The starting design was a helical minibinder of 92 residues, and it could not be placed with confidence anywhere on its target, glutathione transferase. All structures and outcomes described here were computed, and none was measured.

Target sequence: MTAHGMKLIGNENSACTRSVLMVLKEKNTPAEFVSIDLGTGAHKSDEHLSLNPFGKVPVLIHGDLTLYESQAINRYLEAILPGTSLIPQNPQDIARMDQWLSVDSSYFTPQAYALVWQKLFLPMYGGQTDQAAVKEAEEKLNAIYAAMDRAIGEEGRFLVGDSLSLADLAFVQYTDYILKAQSESIVFNYENVRRWWYGLTQRESYKDPLSVIL

Starting binder sequence: SELEEELLKEAGDNPQQREIVREFFAIIREYEKTGDLDKATKDVARFHSKVVRKYANNLGNLLFHFLVIRKTLKKFPKLHKKFIKQIPEDLQ

The predicted pose of the binder on its target:
Amino acid sequence: MTAHGMKLIGNENSACTRSVLMVLKEKNTPAEFVSIDLGTGAHKSDEHLSLNPFGKVPVLIHGDLTLYESQAINRYLEAILPGTSLIPQNPQDIARMDQWLSVDSSYFTPQAYALVWQKLFLPMYGGQTDQAAVKEAEEKLNAIYAAMDRAIGEEGRFLVGDSLSLADLAFVQYTDYILKAQSESIVFNYENVRRWWYGLTQRESYKDPLSVIL
Amino acid sequence: SELEEELLKEAGDNPQQREIVREFFAIIREYEKTGDLDKATKDVARFHSKVVRKYANNLGNLLFHFLVIRKTLKKFPKLHKKFIKQIPEDLQ
């Protein structure tokens, strides 16, 4: 199976959409992109719900496959695309990668979204930030970054082993938004996380993920 | 109208920012005339999405657009509250 005929439905500002674009860029694989306007509710239209019953982005269409959930999409892309593997080779490191992907889905993304909504997006629309919600999200995110710091280790560059994996890429886009929301301390108080982040920012997949869009 | 003129003055000679102000206030004038909250909410959401897409790579125009939204909708609290609730909470 090849990259030909691959279409990604998403939004350029969606952290989950950008996670898929990062994998495509790491694999040097362009894709057709259909932008969905989240502000109008197009992702909740009958047409979009027929592709993803939960009404979210991104959605991948490749041949007869229609696939939602960015982590599932990225696993599929890893399985079918050539290039450097983003999955560790040994079973213990694969398990550690999967553990981080579960942490992302269960704890990180929900808290990162809550923080970013309150501190970055809600004020842009003239809404009032809920400081109690901010405090709660920051406390929970701080615990996650502390765990990441220990896993990366003193001279480490990645969450799992010594090479880039899907685990690292799952945390990049919301970390970028958390920094833009001026919550730097919950990230940069951790020296190993700081080193991890700066390394990722040097990658073309971070700098220009949209370059894979045809 | 006084707010529209103030915002046009802040846009200065920037034709894109002037367009943002004029198009938004066409929606607001229709809302003031009809009182149709549901239509106004949908029109504001549609306009917002158009501007964000059009100026995705132009931070100055995006920041100006959000300024127009914040300053104008502060004067229309029912419309403001409904518009914010219509924005997707799950921006994955």

Each design was made from the running best, initially the starting sequence, and substitutions always refer to the binder.

## Design 1: Arg70Lys, Leu91Gln and Gln92Asn

Together, Arg70Lys, Leu91Gln and Gln92Asn were predicted to weaken binding. They lay in helix 4, helix 5 and the terminal loop, respectively. Neither sequence had a reliable pose, so contacts could not explain the decline, and the starting design was retained.

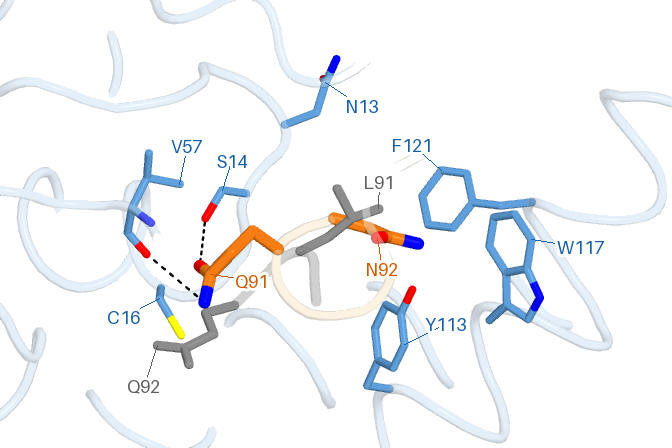
Gln92Asn and Leu91Gln near target Tyr113, Trp117 and Phe121, with the old binder laid onto the new pose, old side chains in gray, new ones in orange and target residues in blue. Only one of the repeated predictions is pictured each time, with dashes for its possible hydrogen bonds; the text goes by what most predictions agree on, which may be fewer bonds.

## Design 2: Pro88Gln

After Pro88Gln, the binder was predicted to hold the target far more tightly than the running best did. A defined pose emerged, in which Gln88 of helix 5 lay against target Tyr113 and Trp117 and hydrogen-bonded through its backbone to Tyr113. Proline restricts the backbone and lacks an amide hydrogen, so its removal may have let this segment fit the aromatic surface. This design became the running best.

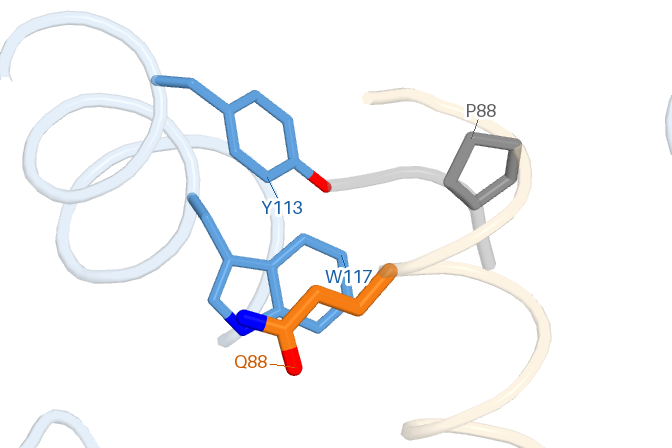
Pro88Gln beside target Tyr113 and Trp117, with the old binder superimposed on the new pose.

## Design 3: Arg53His

Compared with the running best, Arg53His produced equivalent predicted binding. In helix 3, Arg53 had rested against target Asp37 and formed a salt bridge with it, whereas histidine only grazed target Glu12 and Ser35. The salt bridge appeared dispensable, but the substitution was not kept.

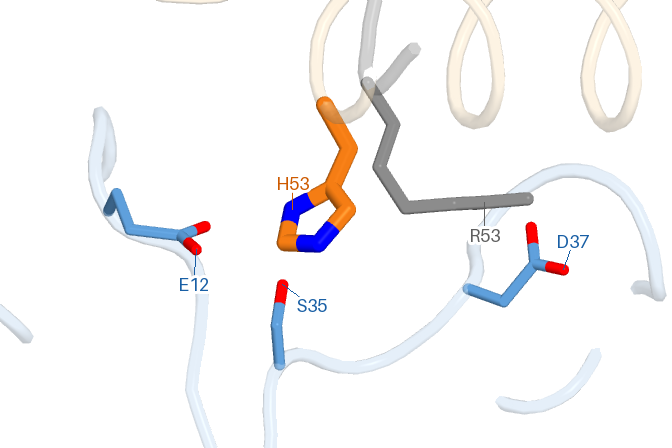
Arg53His with target Glu12, Ser35 and Asp37.

## Design 4: Ser49His

Ser49His was expected, if tested, to come out level with the running best. This helix 3 position exchanged a hydrogen bond to target Asp37 for packing against target Leu38. Binder Asp90 and Leu91 meanwhile lost contact with target Leu38 and Phe121, respectively. Gains and losses may have cancelled, and serine stayed.

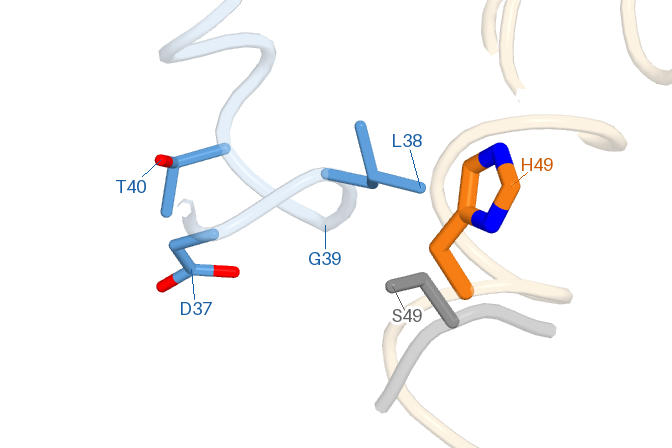
Ser49His alongside target Asp37, Leu38, Gly39 and Thr40.

## Design 5: Ser49Asn, Arg53Leu and Phe66Tyr

The combination of Ser49Asn, Arg53Leu and Phe66Tyr weakened modelled binding. Asn49 preserved the hydrogen bond to target Asp37, while Leu53 gave up the salt bridge and leaned on target Glu12. In helix 4, Tyr66 met target Met124 and Tyr125 as phenylalanine had. The lost charge or the added hydroxyl might have been costly, but their effects could not be separated, and the set was discarded.

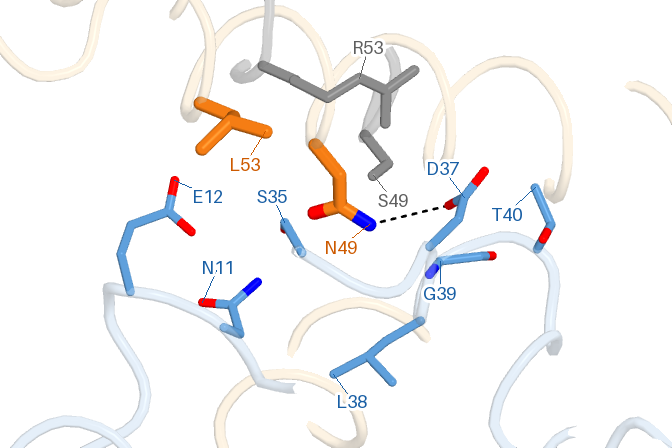
Ser49Asn and Arg53Leu near target Glu12, Ser35 and Asp37.

## Design 6: Gln88Lys

With Gln88Lys, the binder was computed to grip the target about as tightly as the running best. Lysine reproduced both the backbone hydrogen bond to target Tyr113 and the packing against Tyr113 and Trp117. This suggested that the earlier gain owed more to removing proline than to glutamine's side-chain amide. Gln88 was retained.

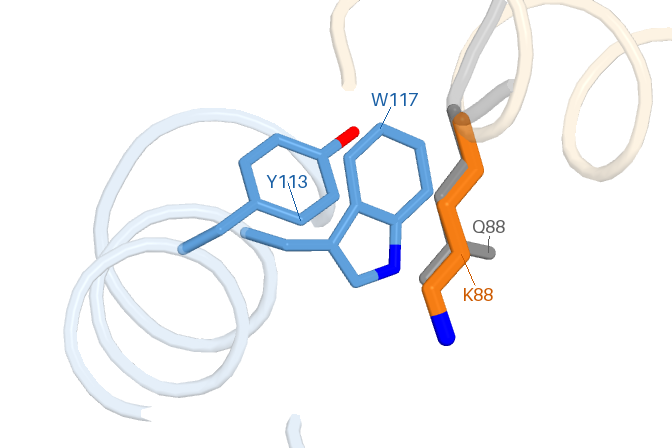
Gln88Lys against target Tyr113 and Trp117.

## Design 7: Phe66His

Relative to the running best, Phe66His produced far looser predicted binding. Phenylalanine had nestled against target Met124 and Tyr125, and with histidine the binder no longer had a dependable placement. The smaller, more polar ring was probably a poor partner for these largely hydrophobic side chains. Phe66 was kept.

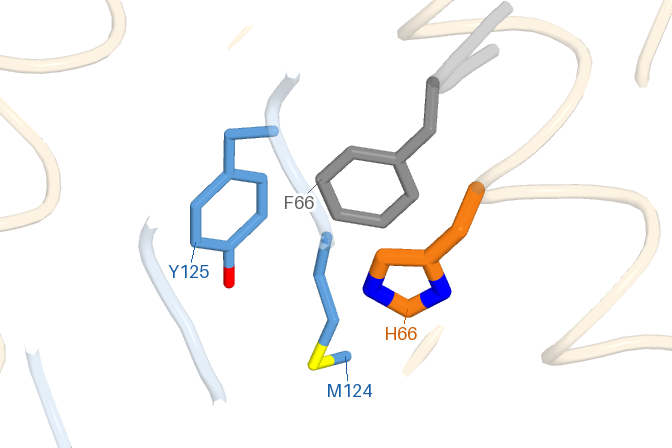
Phe66His with target Met124 and Tyr125.

## Design 8: His80Thr

His80Thr was expected to fall far behind the running best. From helix 5, histidine had hydrogen-bonded to the backbone of target Tyr125 and lain against Gly126, whereas threonine left the pose uncertain. Its short, branched side chain may have been unable to reach the backbone where the target helix ends. The substitution was dropped.

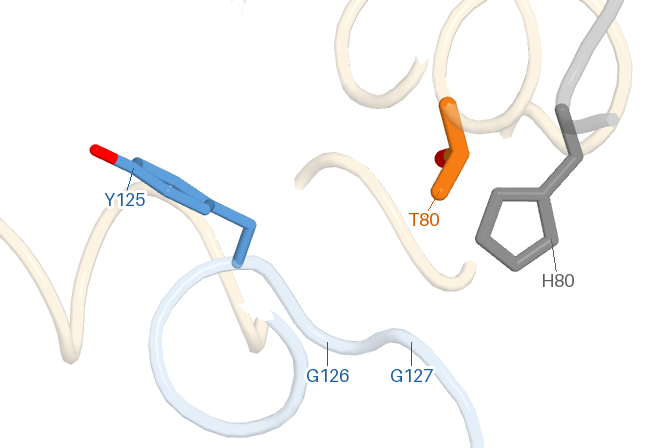
His80Thr near target Tyr125, Gly126 and Gly127.

## Design 9: Lys50Asp

Lys50Asp had essentially no effect on predicted binding. Lys50, in helix 3, had made no persistent contact, and aspartate brought a negative charge close to target Asp37. Any repulsion was apparently minor, perhaps because the site was open to solvent. The running best was unchanged.

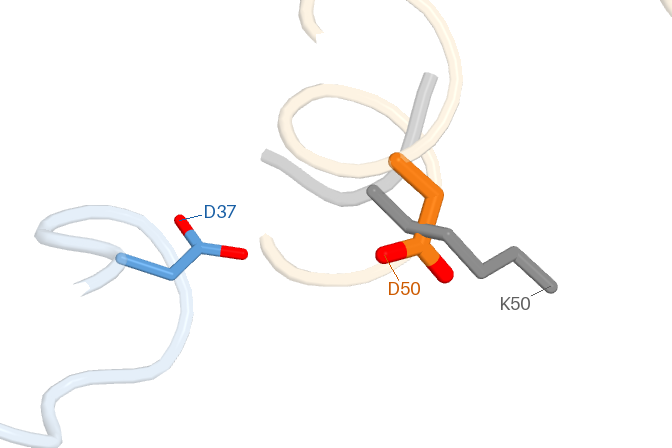
Lys50Asp beside target Asp37.

## Design 10: Arg46His

After Arg46His, the modelled hold on the target was about as firm as that of the running best. Arg46 in helix 3 had touched target Thr40 and shared a backbone-to-backbone hydrogen bond with Gly39. Histidine made no lasting contact, and binder Asp90 also parted from target Leu38. These interactions seemed to matter little, though arginine was retained.

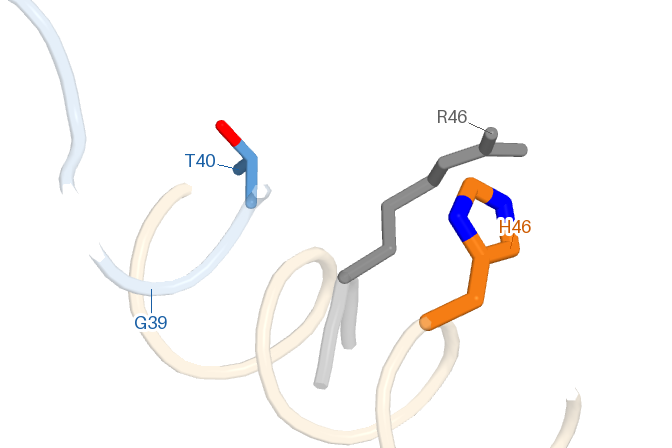
Arg46His with target Gly39 and Thr40.

## Design 11: Ile84Leu, Ile87Leu and Asp90Asn

Ile84Leu, Ile87Leu and Asp90Asn, all in helix 5, produced tighter predicted binding than the running best. Leu84 maintained packing against target Trp117 and Leu122 and added Tyr125, while position 87 stayed against Trp117 and Tyr125. Asp90 had contacted target Leu38 and His43, with a hydrogen bond to the latter. Asn90 remained against His43, bonded to it through its own backbone, and also hydrogen-bonded to the target backbone at Leu38 and Gly39.

Elsewhere, binder Arg70 reached target Tyr125, the backbone of binder Gln92 bonded to target Tyr113, and binder Arg53 ceased packing against target Asp37. Leucine's preference for helices and asparagine's ability to donate hydrogen bonds could each have helped, but this design did not distinguish them. All three substitutions were carried forward.

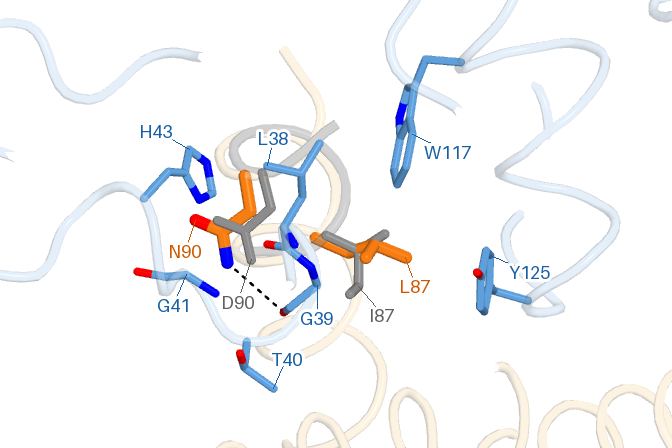
Asp90Asn and Ile87Leu among target Leu38, Gly39, His43, Trp117 and Tyr125.

## Design 12: Lys42Ala

Lys42Ala was predicted to finish level with the running best. Neither residue at this helix 3 position engaged the target consistently, which probably explained the indifference. Alanine was not adopted.

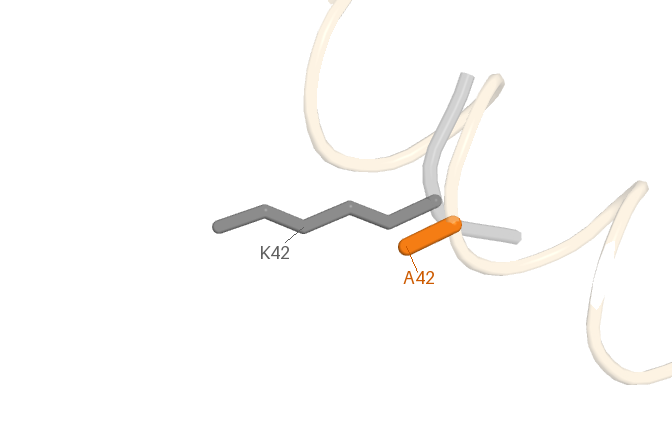
Lys42Ala, with no target residue near enough to be drawn.

## Design 13: His48Asn

His48Asn improved predicted binding. Both the old and the new residue in helix 3 lay against target Tyr125 and hydrogen-bonded to it, so the local contacts did not explain the gain. Binder Arg70 acquired a hydrogen bond to the backbone of target Met124, while binder Leu84 lost its contact with target Tyr125 and binder Gln88 lost a hydrogen bond to target Trp117. The smaller amide may have let the interface settle differently. This became the running best.

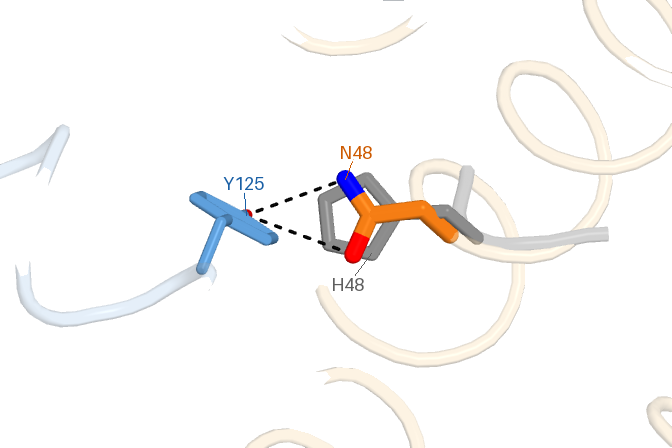
His48Asn next to target Tyr125.

## Design 14: Arg46Lys

Following Arg46Lys, the binder was expected to hold on about as tightly as the running best. Lysine rested on target Thr40 just as arginine had, in keeping with the tolerance already seen at this position. Arg46 remained.

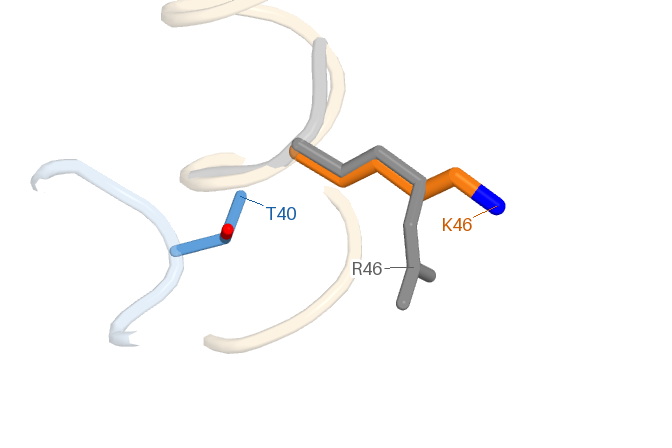
Arg46Lys against target Thr40.

## Design 15: Leu84Ile

The reversion Leu84Ile gave looser computed binding than the running best. Isoleucine kept the contacts with target Trp117 and Leu122 and added Tyr125, but binder Leu91 came away from target Tyr113. Branching close to the backbone may have altered how helix 5 was seated. Leu84 was retained, and the result suggested that it had contributed to the gain in design 11.

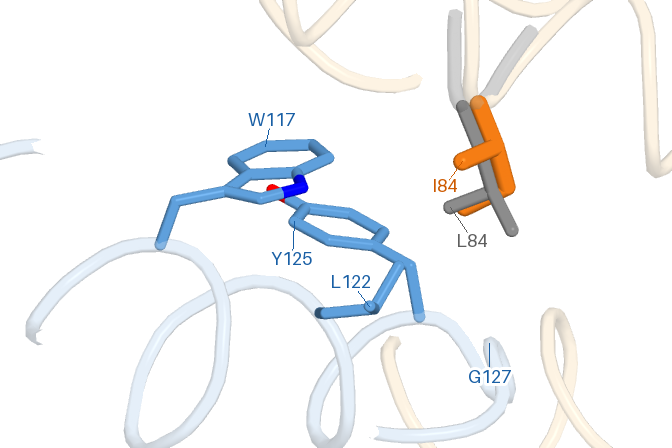
Leu84Ile among target Trp117, Leu122 and Tyr125.

## Design 16: Arg70Ala

If tested, Arg70Ala would be expected to match the running best. Arginine had stretched across target Met124, Tyr125 and Gly126 and bonded to the Met124 backbone, whereas alanine only brushed these residues. That hydrogen bond was therefore an unlikely explanation for the gain from His48Asn. The substitution was not carried forward.

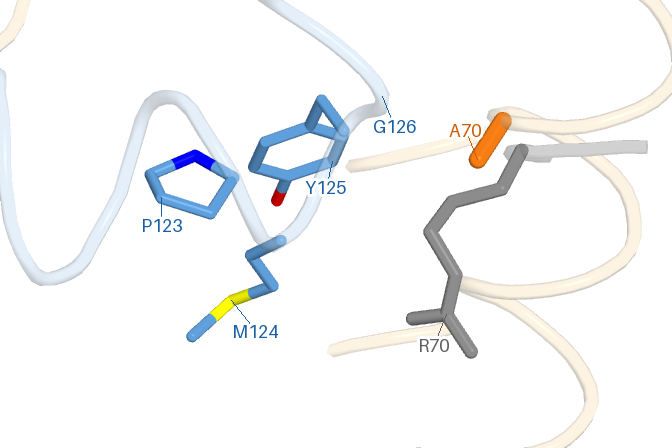
Arg70Ala near target Met124, Tyr125 and Gly126.

## The final design and the target's preferences

The best overall was design 13, which carried His48Asn, Ile84Leu, Ile87Leu, Pro88Gln and Asp90Asn. It had a confidently modelled interface and was predicted to bind far better than the starting design.

Final binder sequence: SELEEELLKEAGDNPQQREIVREFFAIIREYEKTGDLDKATKDVARFNSKVVRKYANNLGNLLFHFLVIRKTLKKFPKLHKKFLKQLQENLQ

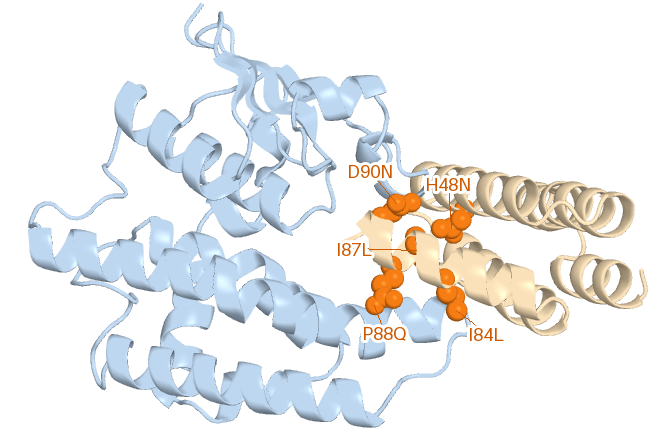
The final complex, with the target in pale blue, the binder in pale orange and side chains that differ from the start as orange spheres.

The predictions favored a binder that covered the target's aromatic and hydrophobic surface from Tyr113 to Tyr125. Binder Phe66, Phe83, Leu84, Leu87 and Leu91 supplied the nonpolar packing, with phenylalanine strongly preferred to histidine at position 66 and leucine preferred to isoleucine at 84. Polar partners for target Tyr125 also mattered: histidine at binder position 80 reached its backbone, and asparagine did better than histidine at 48. Position 88 accepted either glutamine or lysine, both long and flexible. Binder Asn90 engaged target Gly39 and His43, although its contribution was never isolated.

Binder positions 42, 46, 49, 50, 53 and 70 each tolerated the single substitutions tried, without benefit, although combinations involving 49 and 53, or 70, fared worse. Above all, the predictions argued against proline at 88, histidine in place of Phe66, and a short side chain such as threonine at 80.